Interviewer: A lone tryptophan sits in a loop beside the helices that form most of this site on a DUF5655 domain-containing protein from Spirochaetales. The target sequence is: MTLEHFFQDFPQSFSLFTAVEEALKALGPSTMKVTKSQIAYHYGKPFAYVWVPARYQRGITAPLVISIPLSYRDGTVRWKEVYQVRNHVIMHHKELWSSEDLAQTLLELLQTTYQALRKGRA

The binder is an antibody Fv, which starts as: VH: QVQLVQSGAEVKKPGASVKVSCKASGYTFTRAHMHWVRQAPGQGLEWIGYIYPKYGIAYYNQKFKNRVTMTRDTSTSTAYMELSRLRSEDTAVYYCARHDVGVGKLHNAMDIWGQGTTLTVSS VL: DIQMTQSPSSLSASVGDRVTITCKASQSVSTGGRNYLNWYQQKPGKAPKLLIYAASRLASGVPSRFSGSGSGTDFTLTISPVQAEDFATYYCQQFYKTPYTFGAGTKLELK

Backbone model:
Amino acid sequence: MTLEHFFQDFPQSFSLFTAVEEALKALGPSTMKVTKSQIAYHYGKPFAYVWVPARYQRGITAPLVISIPLSYRDGTVRWKEVYQVRNHVIMHHKELWSSEDLAQTLLELLQTTYQALRKGRA
Amino acid sequence: QVQLVQSGAEVKKPGASVKVSCKASGYTFTRAHMHWVRQAPGQGLEWIGYIYPKYGIAYYNQKFKNRVTMTRDTSTSTAYMELSRLRSEDTAVYYCARHDVGVGKLHNAMDIWGQGTTLTVSS
Amino acid sequence: DIQMTQSPSSLSASVGDRVTITCKASQSVSTGGRNYLNWYQQKPGKAPKLLIYAASRLASGVPSRFSGSGSGTDFTLTISPVQAEDFATYYCQQFYKTPYTFGAGTKLELK
Repeated sequence: MTLEHFFQDFPQSFSLFTAVEEALKALGPSTMKVTKSQIAYHYGKPFAYVWVPARYQRGITAPLVISIPLSYRDGTVRWKEVYQVRNHVIMHHKELWSSEDLAQTLLELLQTTYQALRKGRA
Repeated sequence: QVQLVQSGAEVKKPGASVKVSCKASGYTFTRAHMHWVRQAPGQGLEWIGYIYPKYGIAYYNQKFKNRVTMTRDTSTSTAYMELSRLRSEDTAVYYCARHDVGVGKLHNAMDIWGQGTTLTVSS
Repeated sequence: DIQMTQSPSSLSASVGDRVTITCKASQSVSTGGRNYLNWYQQKPGKAPKLLIYAASRLASGVPSRFSGSGSGTDFTLTISPVQAEDFATYYCQQFYKTPYTFGAGTKLELK
């Protein structure tokens, strides 16, 4: 699925995604995979997911959610929701209403997570 | 500094097409959206659509569905709007306008505008 | 589509006056604590110029005599004191849902 098709009915979410993509690309090389339900960023393993909650939820929703799989519960970022998906995978969801929601604590967490993946592949 | 320079005035007959250009300078063309807005003589402003130059992805006002195409050339930092099957009511000034979507500051506004391109559609 | 209604359609003022222009949206243009409402100034023969974004934030280089307020469906642009260069047409615009619609404009004329 193309990026254009993924955001076809969500132009406001696409506008915000451009800021999110720049922040994720600033971490270093990665592979972006677009499915019908989400956009996943990989460096060997997935480290961030971006999706449109309006596709699945009624009422008032954020334009985007970023979801980060971690092996632990993070306390540094103000998450909308944190839950364990399976052993050693705890999904952390943050609503993104504007690029200002890409707070320094979130960017630092992404940098730390990405650097750990990079060292594991080097 | 930041500047949007549009192509010159156009006179067209009904049924023809027009392609208006908007050359950007003073900022990173691929890090902002480009909107197109028109204004008929003595009338208000009407949003036509926008393009994201990095990927060439565009969104159109449904009113112009199937008549408008937005494209860009990133090597020349130029956005284009083509309007086909022209009618007399398409007579207007057409503006391009920048929507800065860079990391850290998403203003949700059109902060820099081109000078406008006058289109006259008459028989 | 979200209709934007401005009032008045025109008004006359003298230099030094305080003027207020209103803009009403047919549905809320505010969500998540954010207001998706902009104000633009347009002089004859010129392109629009951004004055206010997010209902109340001044654009770069815009004098503090311009201010904006409101939320939800009701928004106000205030100019105080009016100066000679402020005689122009003013447009509100919602930036909440496509198509991004403008008000019909308010013409501010010298009395």

How are its variants judged?

Designer: Every structure here is computed, and each verdict rests on a prediction of the interface, not on a measured affinity. Each candidate is compared with the baseline, the best design so far. Numbering runs sequentially along each chain rather than following an antibody scheme.

Interviewer: What does heavy p.Tyr52Gln do, in CDR-H2?

Designer: Predicted binding is reduced. The tyrosine lies against target Phe14 and Thr18, on a helix. The glutamine variant has no reliable pose, so I can only infer that a flexible amide replaces the ring's fit poorly. Tyrosine stays.

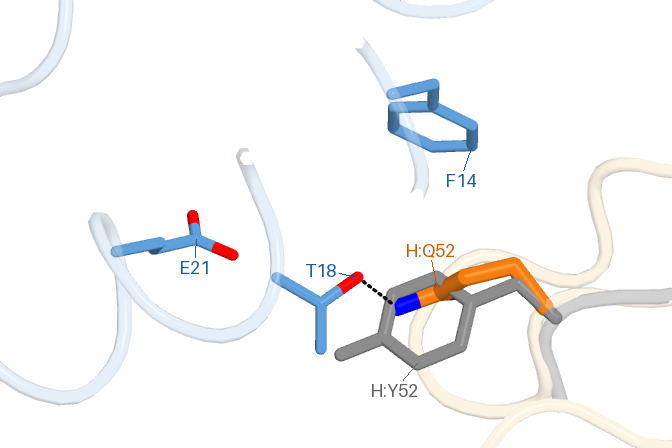
Heavy p.Tyr52Gln, with the old side chain gray, the new one orange, and target Phe14, Thr18 and Glu21 blue. Each close-up shows one of several predicted models, with close polar atoms joined by dashes; the discussion ignores those that don't recur across predictions.

Interviewer: And heavy p.Ile57Asn, in the same loop?

Designer: It reduces predicted binding and is dropped. Isoleucine rests on target Glu4 and Phe14. The asparagine's placement is uncertain, but a polar group is plausibly a poorer neighbour for that phenyl ring.

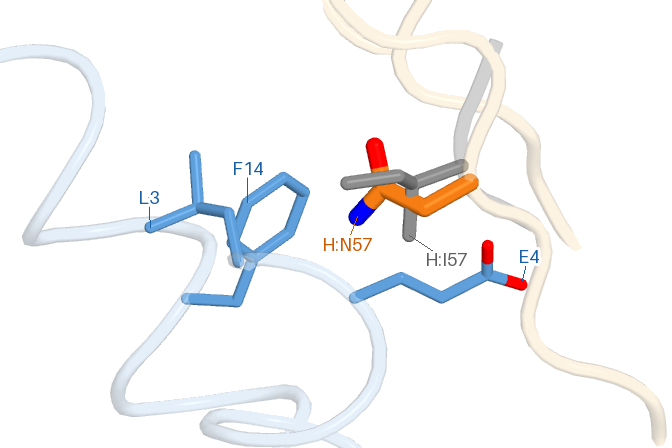
Heavy p.Ile57Asn, laid onto the earlier design's pose, with target Leu3, Glu4 and Phe14.

Interviewer: What about heavy p.His33Phe, in CDR-H1?

Designer: Predicted binding is greatly improved, and this becomes the baseline. Histidine touches target Ser15 and Thr18; phenylalanine keeps those contacts and also reaches target Phe14, probably extending the nonpolar packing. Elsewhere, heavy Lys54 gains a salt bridge to target Glu22. The gain comes despite heavy Tyr50 losing its hydrogen bond to target Ser15, and heavy Tyr59 letting go of target Phe14 and the Phe7 backbone.

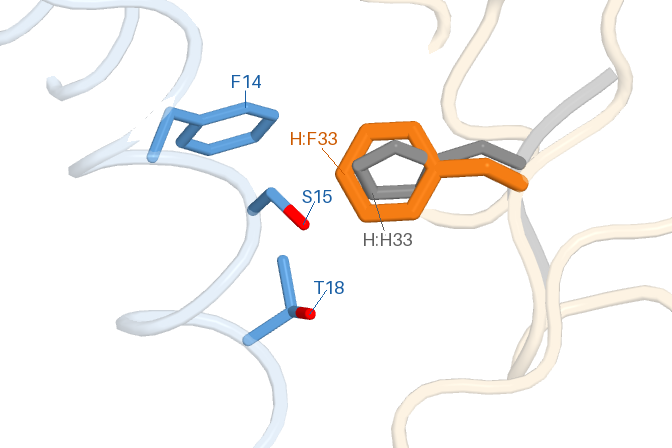
Heavy p.His33Phe beside target Phe14, Ser15 and Thr18.

Interviewer: How does heavy p.Phe33Arg fare together with heavy p.Tyr55Lys?

Designer: The pair sharply reduces predicted binding. It removes the new phenyl ring along with a CDR-H2 tyrosine that touches target Leu3 and Glu21 and hydrogen-bonds to the latter. Lost aromatic packing is a reasonable guess, but the pose is unreliable and the effects can't be separated. Neither is kept.

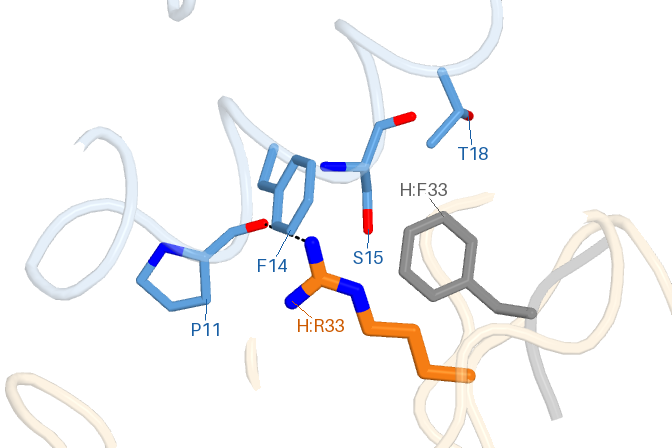
Heavy p.Phe33Arg with target Pro11, Phe14, Ser15 and Thr18.

Interviewer: And heavy p.Phe33Asp with light p.Thr31Ile?

Designer: Predicted binding is greatly reduced, so the baseline stands. Light Thr31, in CDR-L1, lies against target Trp97, and the new contacts can't be assigned with confidence. Putting a carboxylate where heavy Phe33 meets target Phe14 could be costly, though the light substitution may contribute.

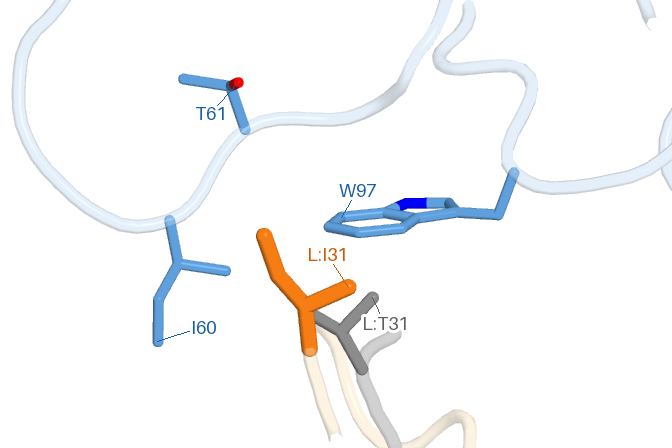
Light p.Thr31Ile with target Ile60, Thr61 and Trp97.

Interviewer: What happens with heavy p.Tyr52Thr?

Designer: There is a large reduction in predicted binding, and tyrosine stays. No trustworthy pose emerges. Threonine keeps a hydroxyl but is presumably too short to cover target Phe14 and Thr18 as the ring does.

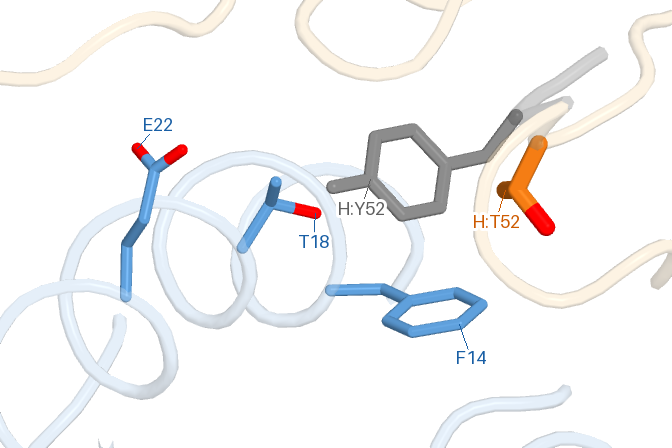
Heavy p.Tyr52Thr near target Phe14, Thr18 and Glu22.

Interviewer: And light p.Tyr36Ala, in CDR-L1?

Designer: Predicted binding is essentially unchanged. The tyrosine hydrogen-bonds to the backbone of target Trp97, whereas alanine makes no consistent contact. Heavy Leu106 gains contact with target Ser99, which may compensate, or the bond may be worth little in competition with water. The baseline keeps tyrosine.

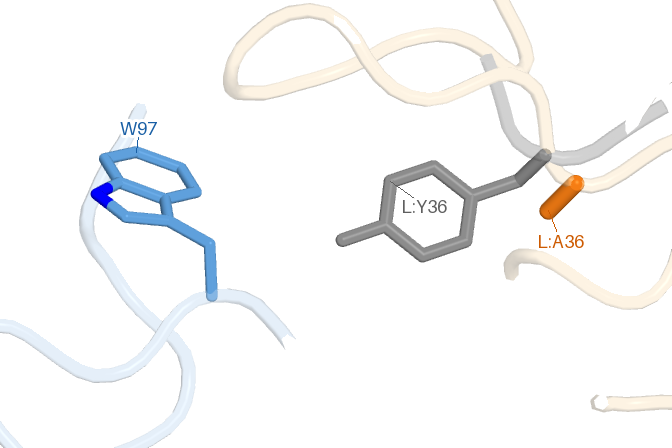
Light p.Tyr36Ala with target Trp97.

Interviewer: What about combining light p.Arg34Asn and light p.Arg57Gly?

Designer: That leaves predicted binding about unchanged. Light Arg34, in CDR-L1, touches target Trp97, hydrogen-bonds to Ser98 and pairs with Asp101; light Arg57, in CDR-L2, pairs with target Glu100. Asparagine only grazes that stretch, and glycine has no lasting contact. Perhaps these salt bridges barely repay the cost of taking charges out of water. The candidate isn't adopted.

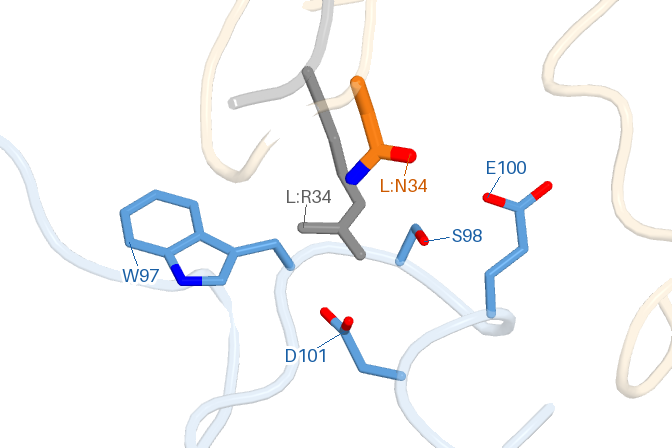
Light p.Arg34Asn with target Trp97, Ser98, Glu100 and Asp101.

Interviewer: How about light p.Gly32Lys, also in CDR-L1?

Designer: Predicted binding is improved, and the lysine joins the baseline. Glycine hardly reaches target Trp97, while lysine lies against it. No salt bridge appears, so the likely benefit is the long side chain covering part of the indole ring.

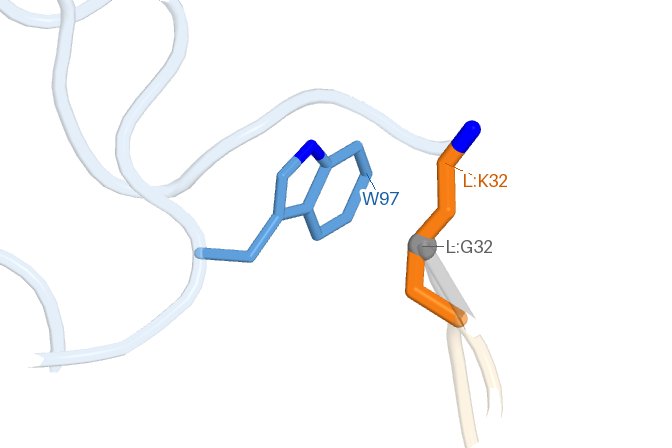
Light p.Gly32Lys beside target Trp97.

Interviewer: In CDR-H3, what comes of heavy p.His99Lys with heavy p.Gly102Val?

Designer: Together they greatly improve predicted binding, and both are carried forward. The histidine only brushes target Ser15, whereas lysine hydrogen-bonds to it. The glycine skims target Ala19 and Ser99, whereas valine's backbone hydrogen-bonds to that serine. Heavy Val101 also settles onto target Thr18 and Ala19, and heavy Val103 onto target Glu22. Lysine's reach and valine's more restricted backbone may seat the whole loop better, but neither can be credited alone.

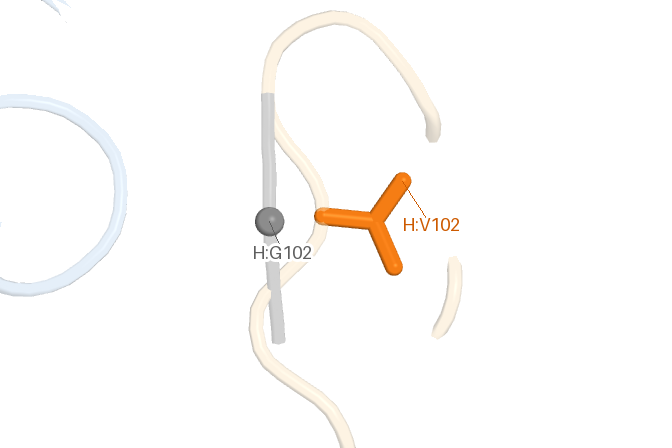
Heavy p.Gly102Val, with no target residue close enough to be drawn.

Interviewer: What does heavy p.Tyr52Trp give?

Designer: Greatly reduced predicted binding, so it is discarded. Its pose is uncertain, but the bulkier indole may not fit where tyrosine meets target Phe14 and Thr18. With glutamine and threonine also losing, I infer that tyrosine's size and shape matter, beyond being aromatic.

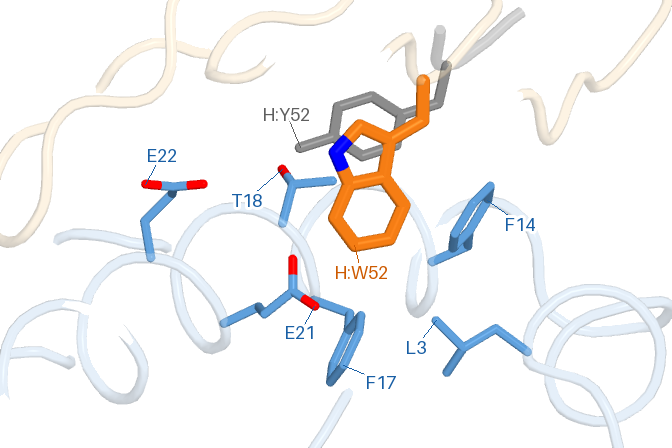
Heavy p.Tyr52Trp among target Leu3, Phe14, Phe17, Thr18, Glu21 and Glu22.

Interviewer: And heavy p.Tyr59Lys, in CDR-H2?

Designer: Predicted binding is roughly unchanged. Either side chain rests on target Pro11, suggesting that this contact needs no ring. Heavy Tyr50 loses its hold on target Pro11 and Phe14, while the backbone of light Tyr96 gains a hydrogen bond to target Gln12. The baseline stays.

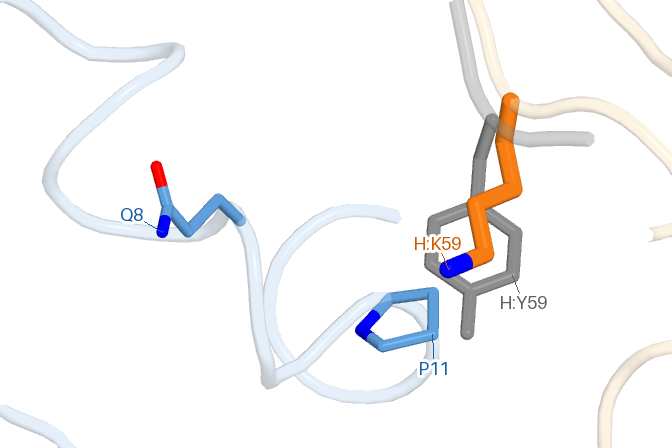
Heavy p.Tyr59Lys with target Gln8 and Pro11.

Interviewer: What about light p.Tyr96Gly, in CDR-L3?

Designer: The candidate's predicted binding is about unchanged, and it isn't kept. Tyrosine and glycine alike make only glancing contact with target Gln12, so the ring seems to add little to the interface.

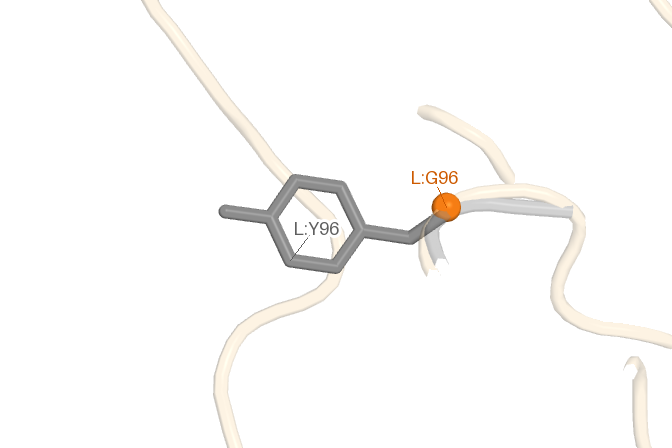
Light p.Tyr96Gly, with no target residue near enough to show.

Interviewer: And heavy p.Val103Ile, in CDR-H3?

Designer: It leaves predicted binding effectively unchanged. Both side chains nestle against target Glu22, Ala23 and Leu102, so the extra carbon apparently fits without finding a new partner. A salt bridge gained between heavy Lys54 and target Glu22 brings no clear benefit. Valine remains.

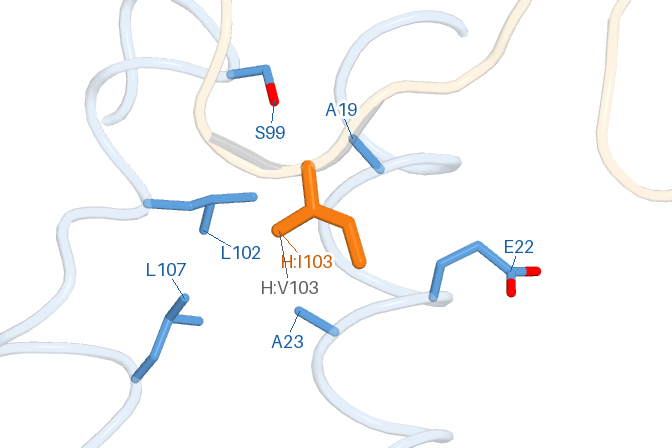
Heavy p.Val103Ile with target Ala19, Glu22, Ala23, Ser99, Leu102 and Leu107.

Interviewer: What does heavy p.Phe33Arg do by itself?

Designer: Predicted binding is greatly reduced. Arginine hydrogen-bonds to target Ser15 and Thr18 but gives up phenylalanine's contact with target Phe14. Heavy Lys99 loses its bond to target Ser15, and packing is lost between heavy Tyr50 and target Pro11, and between heavy Val103 and target Glu22. The new bonds apparently can't repay the missing ring and disturbed neighbours. Phenylalanine stays.

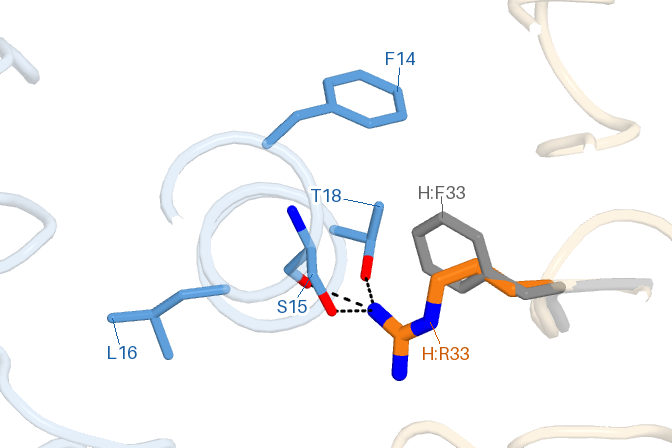
Heavy p.Phe33Arg with target Phe14, Ser15, Leu16 and Thr18.

Interviewer: How does heavy p.Gly104Tyr fare, in CDR-H3?

Designer: It sharply reduces predicted binding and is set aside. Glycine's backbone hydrogen-bonds to the backbone and side chain of target Ser99. Tyrosine scarcely meets that serine, and heavy Val103 comes away from target Glu22 and Ala23. Such a close approach probably depends on glycine's small size or backbone freedom.

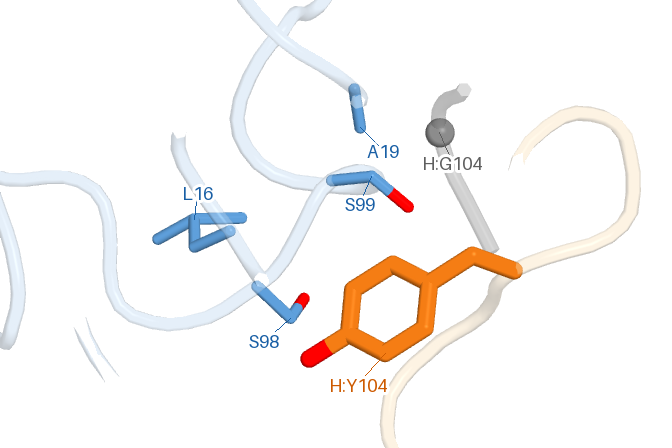
Heavy p.Gly104Tyr, with the old binder laid onto the new pose, near target Leu16, Ala19, Ser98 and Ser99.

Interviewer: Which design comes out best overall?

Designer: The one carrying heavy p.His33Phe, p.His99Lys and p.Gly102Val, plus light p.Gly32Lys. Its predicted binding is greatly improved over the start, and its interface is modelled with confidence. Its sequence is: VH: QVQLVQSGAEVKKPGASVKVSCKASGYTFTRAFMHWVRQAPGQGLEWIGYIYPKYGIAYYNQKFKNRVTMTRDTSTSTAYMELSRLRSEDTAVYYCARKDVVVGKLHNAMDIWGQGTTLTVSS VL: DIQMTQSPSSLSASVGDRVTITCKASQSVSTKGRNYLNWYQQKPGKAPKLLIYAASRLASGVPSRFSGSGSGTDFTLTISPVQAEDFATYYCQQFYKTPYTFGAGTKLELK

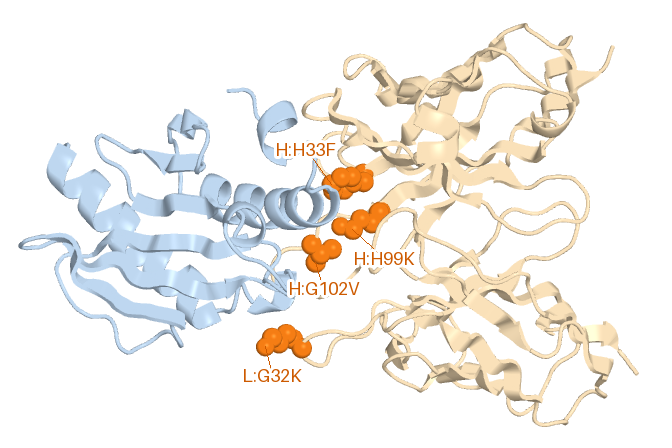
The whole final complex, with the target pale blue, the binder pale orange, and side chains that differ from the start as orange spheres.

Interviewer: So what does this target want from a binder?

Designer: The predictions favor well-fitted nonpolar packing around target Phe14 and Thr18, supplied by heavy Phe33, Tyr52 and Ile57. In CDR-H3 they favor heavy Lys99 and Val102 as a pair, bonding to target Ser15 and Ser99, with valine or isoleucine at heavy 103 and glycine at heavy 104. Against target Trp97, they prefer lysine's long side chain to glycine at light 32.

They are largely indifferent to the substitutions tried at heavy 59 and light 34, 36, 57 and 96, even where salt bridges disappear. They argue against charge at heavy 33, smaller or bulkier replacements for heavy Tyr52, a polar amide at heavy 57, and bulk at heavy 104, where the backbone itself meets the target.